User: The target is an Smr domain-containing protein from a Legionellales bacterium, possibly just one domain of it: MNYEYEETVGNNETFNVRKPGVTQNQMRHLKQSKNHHIIDLHGLKFTEAKLALDQAISGKFKILKIIHGKGYHSEDMKPVLKNMVFHDLSDHPKVIAFCSAKPNDGGVGATYVLLKGGS

The starting binder is a nanobody: EVQLVESGGGLVEAGGSLRLSCVASGLTDRIANMAWFRQVPGQEREFVSHILIFWGTTYYADSVKGRFTISRDNAKNAMYLQMNELKPDDTAVYYCAASRTIRPRAYRPEQYDFWGQGTQVTVSS

The two are predicted to dock like this:
Amino acid sequence: MNYEYEETVGNNETFNVRKPGVTQNQMRHLKQSKNHHIIDLHGLKFTEAKLALDQAISGKFKILKIIHGKGYHSEDMKPVLKNMVFHDLSDHPKVIAFCSAKPNDGGVGATYVLLKGGS
Amino acid sequence: EVQLVESGGGLVEAGGSLRLSCVASGLTDRIANMAWFRQVPGQEREFVSHILIFWGTTYYADSVKGRFTISRDNAKNAMYLQMNELKPDDTAVYYCAASRTIRPRAYRPEQYDFWGQGTQVTVSS
Repeated sequence: MNYEYEETVGNNETFNVRKPGVTQNQMRHLKQSKNHHIIDLHGLKFTEAKLALDQAISGKFKILKIIHGKGYHSEDMKPVLKNMVFHDLSDHPKVIAFCSAKPNDGGVGATYVLLKGGS
Repeated sequence: EVQLVESGGGLVEAGGSLRLSCVASGLTDRIANMAWFRQVPGQEREFVSHILIFWGTTYYADSVKGRFTISRDNAKNAMYLQMNELKPDDTAVYYCAASRTIRPRAYRPEQYDFWGQGTQVTVSS
């Protein structure tokens, strides 16, 4: 499957996205939480990774950590999974905020995700 | 914090069957993957099968596909390996392993946080 996103993300690009209604305190709690449910997409083919991401978002989890890598070891040095994660999280109605992980917790190769309550 | 205890190993003739059990105890609510590995002395642990706890998806090494079935009883915090059509090459110590990270591709021992002590399976010809 060809992944034709209008905007592509850089290997070292960080995320810090709050959708309308998310407070600075909620964002701080997301970044500092030790209770993320962790999903590792690293090494998956695009279609496998997209399915796993969709399953994680559709489940009962409130706070996720998604490990997707930076793309340095991918063909053509493209961050295919990182780019997919950015666009899918941006578009998904259950996702209300997301940001790159702390440097000591995966950095730009992982993303913390805050999901709407009442899953 | 998580303890894993295997049982069900033993001696069986080629072509026979065994069912292994792994019971998890302790802080088990965050276990996301469970797996079976096996080891012959002098060799590294070999992936046999794993299951994604939250989704029920199962994965098998090619050498056991069609003969072995992994399953889980969530109520008992137990995982099973049904081993059919056993061959002498299946002789090994079988280990239960678990991880708190959801990994669809979890074939390497270092991807697992918790390990049982192992149960011997011996298949005679």

Where do they meet?

Reply: The site centers on a target strand, H37 to D40, with nearby loops and helical residues. The binder's CDR3 runs along that strand and reaches target L44 and E48. CDR2 covers a largely hydrophobic patch that includes target I39, A56 and F61, while CDR1 meets target N35 to H37. Numbering is sequential along each chain, with no antibody scheme. The structures are computed, so every effect on binding is a prediction rather than a measurement.

User: What does W55T do in the binder's CDR2?

Reply: It is predicted to bind far worse. W55 rests against target I39, A52, Q55 and A56, and with threonine the binder has no reliable placement. A small side chain probably cannot span the patch that the indole ring covers.

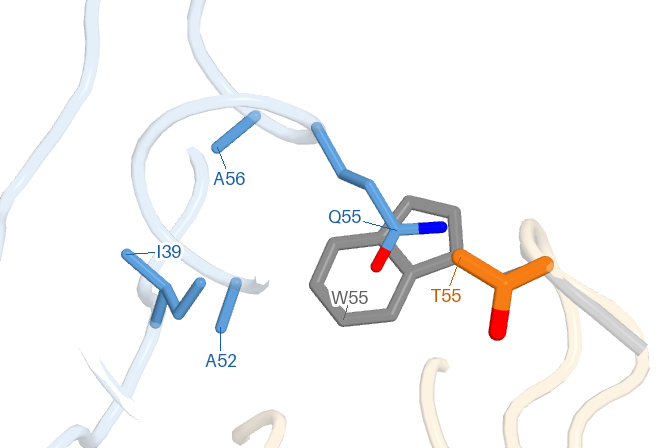
W55T overlaid on the parent's pose near target I39, A52, Q55 and A56, with the old side chain gray, the new one orange and target residues blue. The close-ups each come from a single predicted structure, whose polar contacts are dashed; the text counts only contacts that most of the models share.

User: And R100Y, in CDR3?

Reply: This swap is predicted to diminish binding sharply. Either residue only grazes target I38, so the direct contacts explain little. Binder I102 does lose its contact with target F61, which suggests an indirect effect on how the loop sits.

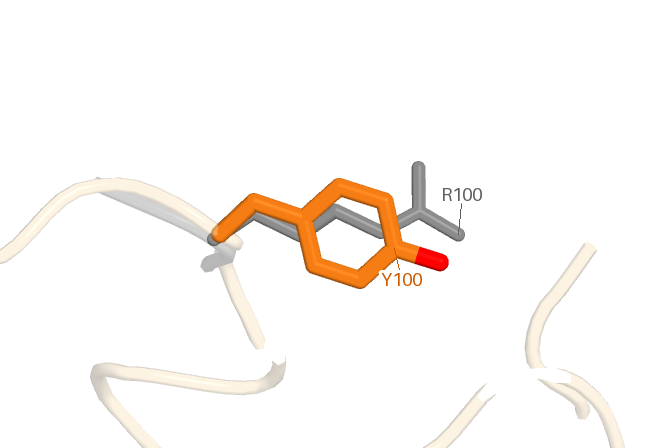
R100Y, with no target residue near enough to draw.

User: How does W55S fare?

Reply: It is predicted to be very harmful. The tryptophan's contacts with target I39 and the helical residues give way to an uncertain pose. Serine, like threonine, is small and polar, reinforcing the idea that this patch needs a broad nonpolar surface.

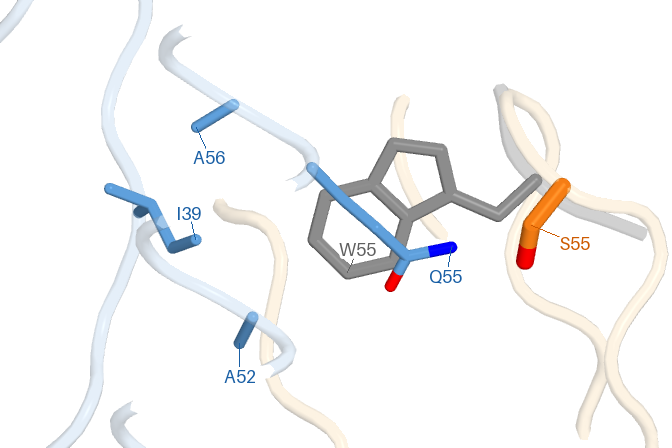
W55S overlaid on the parent's pose, with target I39, A52, Q55 and A56.

User: What about R103N in CDR3?

Reply: The variant is predicted to bind much worse. R103 lies against target D40 and forms a salt bridge with it, whereas asparagine yields no dependable complex. Charge and reach are lost together, so this trial cannot say which matters.

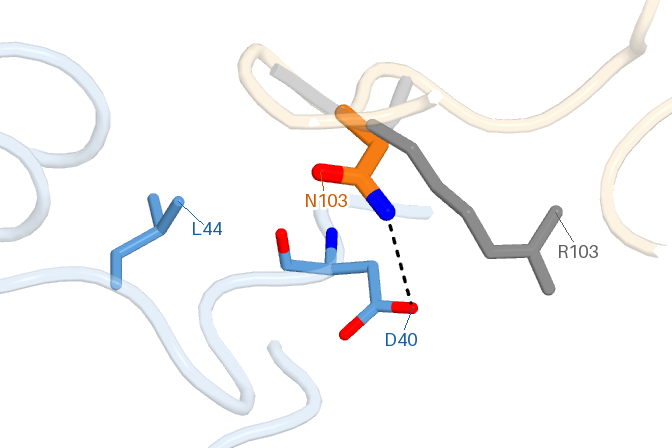
R103N beside target D40 and L44.

User: What happens with I102L, next door?

Reply: It is predicted to diminish binding greatly. I102 makes backbone-to-backbone hydrogen bonds with target I38 and D40, and its side chain nestles against I39 and F61. With leucine, the placement becomes uncertain. Isoleucine branches at its beta carbon, which favors an extended backbone, so the swap may disturb both strand pairing and fit despite keeping the same size.

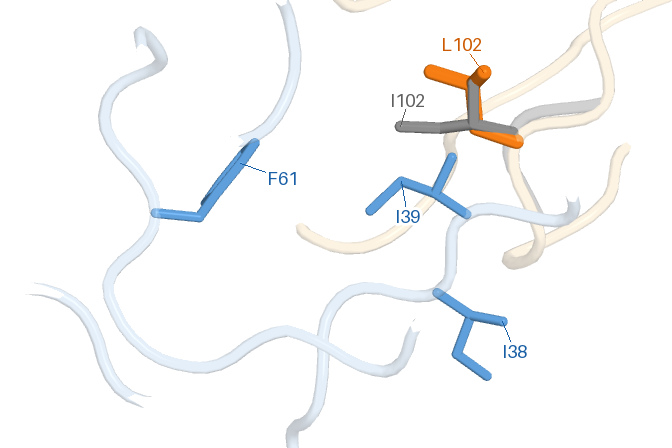
I102L with target I38, I39 and F61.

User: And T101N, in the same loop?

Reply: That is predicted to be very harmful too. T101 sits against target I38, and the asparagine variant cannot be placed with confidence. Asparagine lacks threonine's methyl group and beta branch, probably making it a poor neighbor for a hydrophobic strand residue.

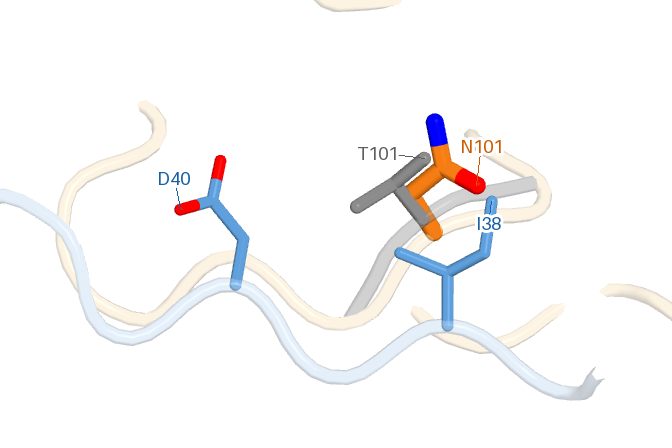
T101N with target I38 and D40.

User: What does T101I do?

Reply: It is predicted to boost binding. Isoleucine touches target I38 just as threonine does. It keeps the beta branch while replacing the hydroxyl with hydrocarbon, which plausibly suits I38 better. The T101I design becomes the parent.

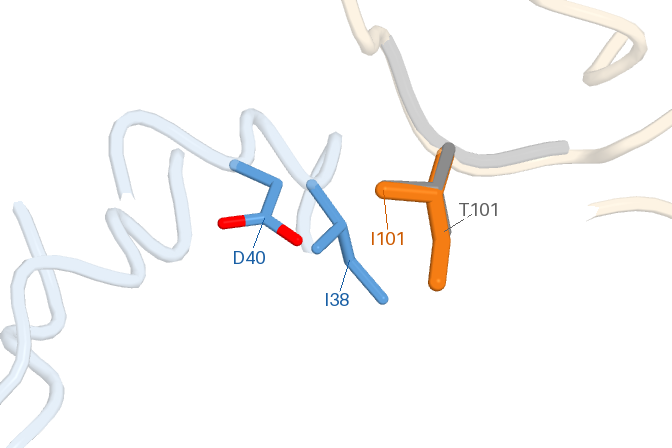
T101I with target I38 and D40.

User: How does A106G, in CDR3, compare with that parent?

Reply: It is predicted to be harmless, leaving binding about the same. Neither residue keeps a steady contact with the target. Binder R105 is no longer close to the like-charged target K45, but that brings no evident gain, and the swap is not kept.

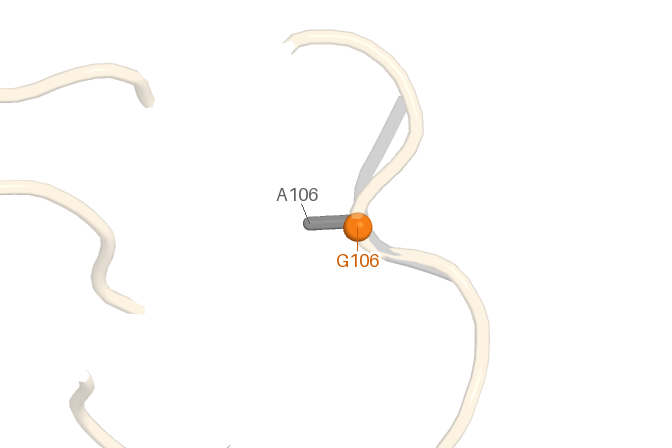
A106G, with no target residue near enough to draw.

User: What about R103E?

Reply: It is predicted to bind far worse. Arginine's contact and salt bridge with target D40 give way to an unreliable pose. Glutamate would put a negative charge beside that aspartate, so repulsion probably contributes.

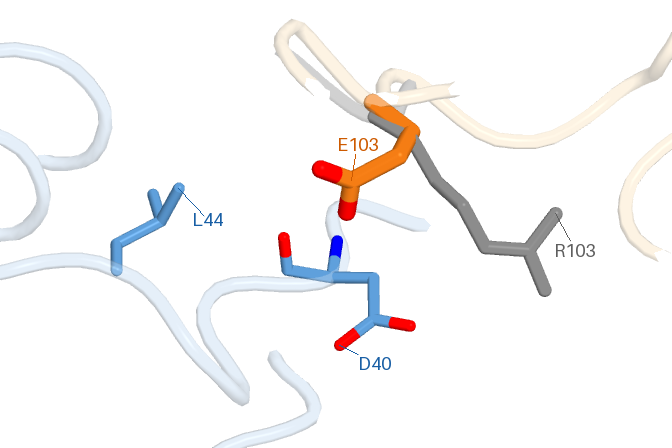
R103E overlaid on the parent's pose, with target D40 and L44.

User: And R103N, now with I101 present?

Reply: Again it is predicted to diminish binding severely. Where arginine engages target D40, asparagine leaves the complex unsettled. Isoleucine at 101 apparently cannot compensate for a short polar residue here.

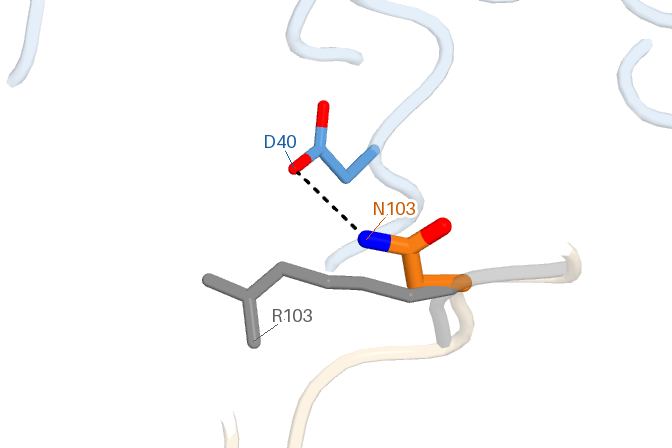
R103N beside target D40.

User: How does P104N fare, further along CDR3?

Reply: This swap is predicted to be very harmful. P104 leans on target L44, and with asparagine no trustworthy pose emerges. Proline offers a nonpolar ring and restrains the backbone, and either loss could matter.

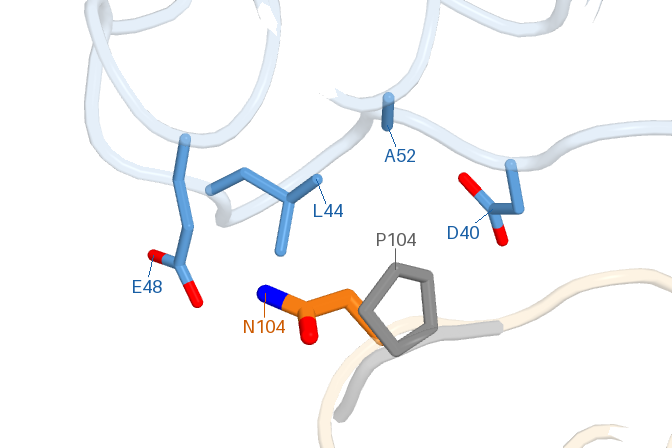
P104N overlaid on the parent's pose, with target D40, L44, E48 and A52.

User: What does F54H do in CDR2?

Reply: It is predicted to bind worse. In the parent, F54 touches target H37 and F61, while histidine retains only F61. The smaller, more polar ring likely covers this surface less well. Binder R105 also ceases to sit near target K45.

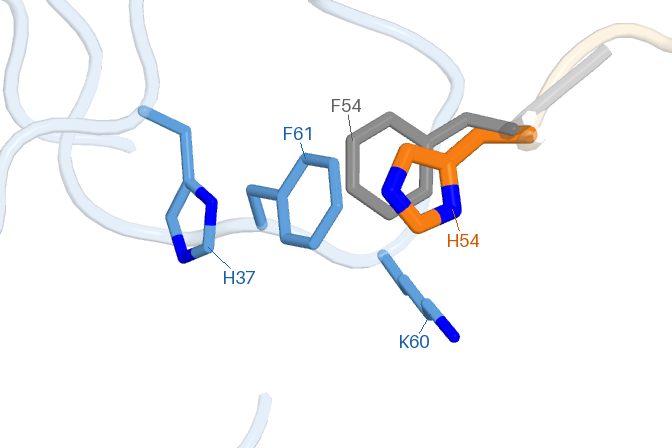
F54H with target H37, K60 and F61.

User: And R105K, in CDR3?

Reply: Lysine is predicted to diminish binding greatly. R105 lies along target L44 and forms a salt bridge with E48, despite the nearby positive K45. Lysine holds no steady contact, the binder shifts, and its R103 stops resting against target D40. Positive charge alone seems insufficient, perhaps because arginine's reach and flat guanidinium group are needed.

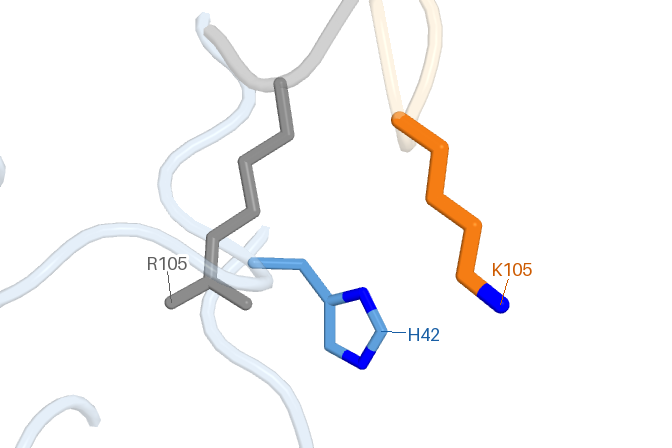
R105K with the parent binder overlaid on the new pose, showing target H42.

User: What about R30N in CDR1?

Reply: It is predicted to bind much worse. R30 hydrogen-bonds to the backbone of target N35 and H36 and lies against N35 and H37. Asparagine merely brushes H37, and is probably too short to reach those backbone groups.

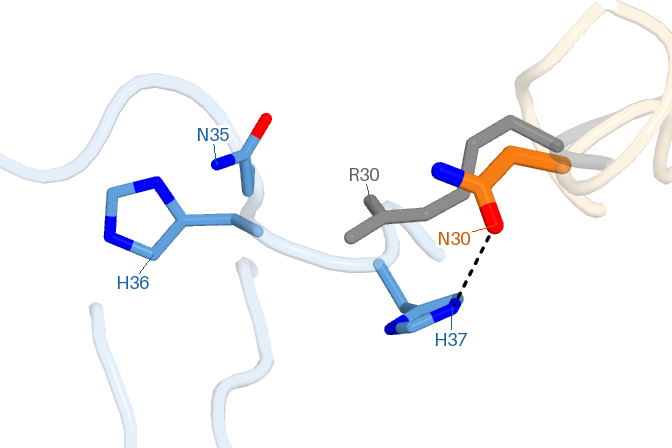
R30N with target N35, H36 and H37.

User: And R30L?

Reply: Leucine is predicted to be harmful. It keeps none of arginine's contacts with target N35 to H37, and its side chain cannot donate hydrogen bonds. Binder R105 is also no longer near target K45. The contacts do not explain why the predicted cost is smaller than with asparagine.

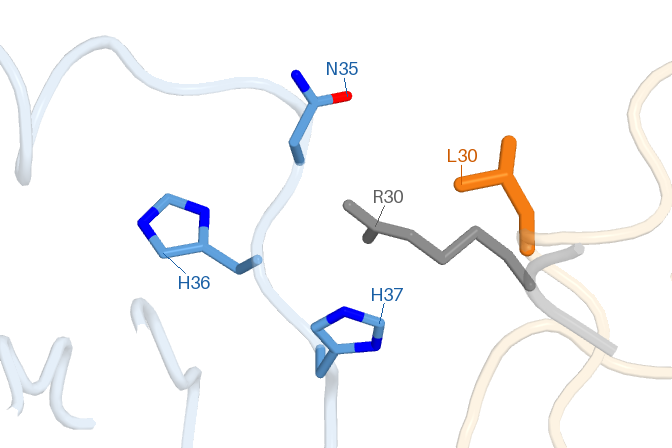
R30L with target N35, H36 and H37.

User: What happens with R105A?

Reply: The variant is predicted to bind far worse. Alanine gives up the contact with target L44 and the salt bridge to E48. The binder changes position, and its R30 loses the hydrogen bond to target H36. Together with the lysine trial, this suggests that R105 helps orient the whole binder.

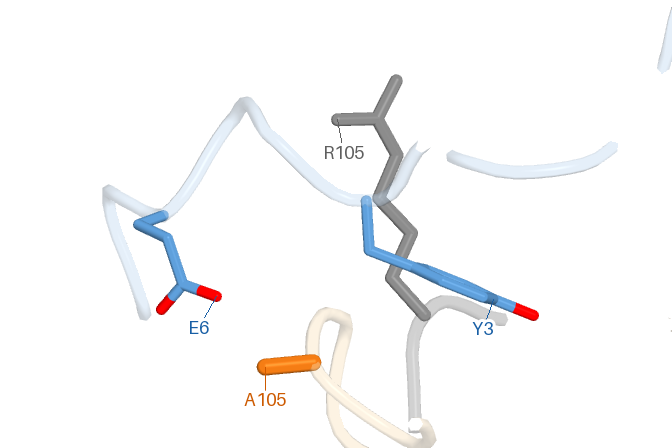
R105A with the parent binder overlaid on the new pose, showing target Y3 and E6.

User: How does R103Y fare?

Reply: It is predicted to bind better, and it becomes the parent. Tyrosine still lies against target D40, though without a salt bridge. Binder I102 gains contact with target I38, and binder P104 with target A52. Given the asparagine and glutamate results, a large side chain covering D40 seems to matter more than positive charge. Binder R105 also loses its closeness to target K45, but other trials show that change without any benefit.

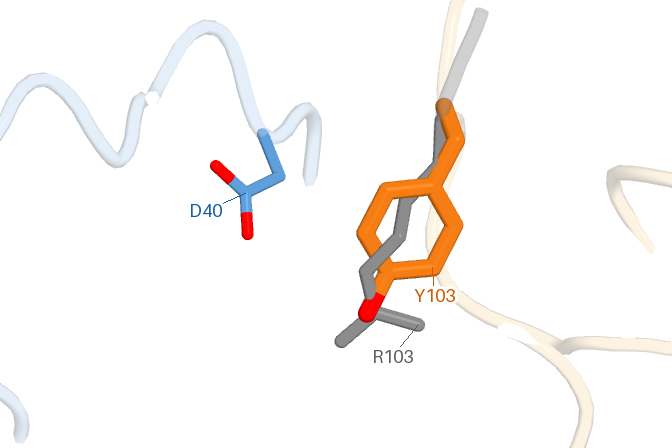
R103Y beside target D40.

User: Which design comes out best overall?

Reply: The one carrying T101I+R103Y, which is predicted to bind far better than the start and has a confidently modeled interface. Its sequence is: EVQLVESGGGLVEAGGSLRLSCVASGLTDRIANMAWFRQVPGQEREFVSHILIFWGTTYYADSVKGRFTISRDNAKNAMYLQMNELKPDDTAVYYCAASRIIYPRAYRPEQYDFWGQGTQVTVSS

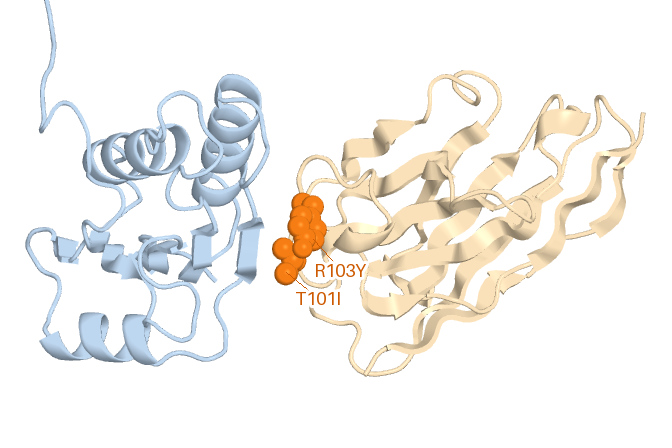
The whole final complex, with the target pale blue, the binder pale orange and the T101I+R103Y side chains as orange spheres.

User: So what does this target want from a binder?

Reply: The predictions favor a CDR3 that pairs with the target strand through the backbone of binder I102, with beta-branched hydrophobic side chains at 101 and 102 against target I38, I39 and F61. They favor a large residue at 103 over target D40, tyrosine ahead of arginine, then proline at 104 against target L44 and A52, and arginine at 105 reaching target E48. Around that core, they favor the aromatic F54 on target F61, the broad W55 on target Q55 and A56, and R30 hydrogen-bonding to the target backbone at N35 and H36.

Binder position 106 tolerates glycine, but tyrosine at 100 is disfavored even though it scarcely meets the target. The predictions also argue against small polar residues at 55, histidine at 54, leucine at 30, glutamate at 103, alanine at 105, and asparagine at 30, 101, 103 or 104. Even I102L and R105K are predicted to be very harmful, so this site appears to select for side-chain shape as well as charge and hydrophobicity.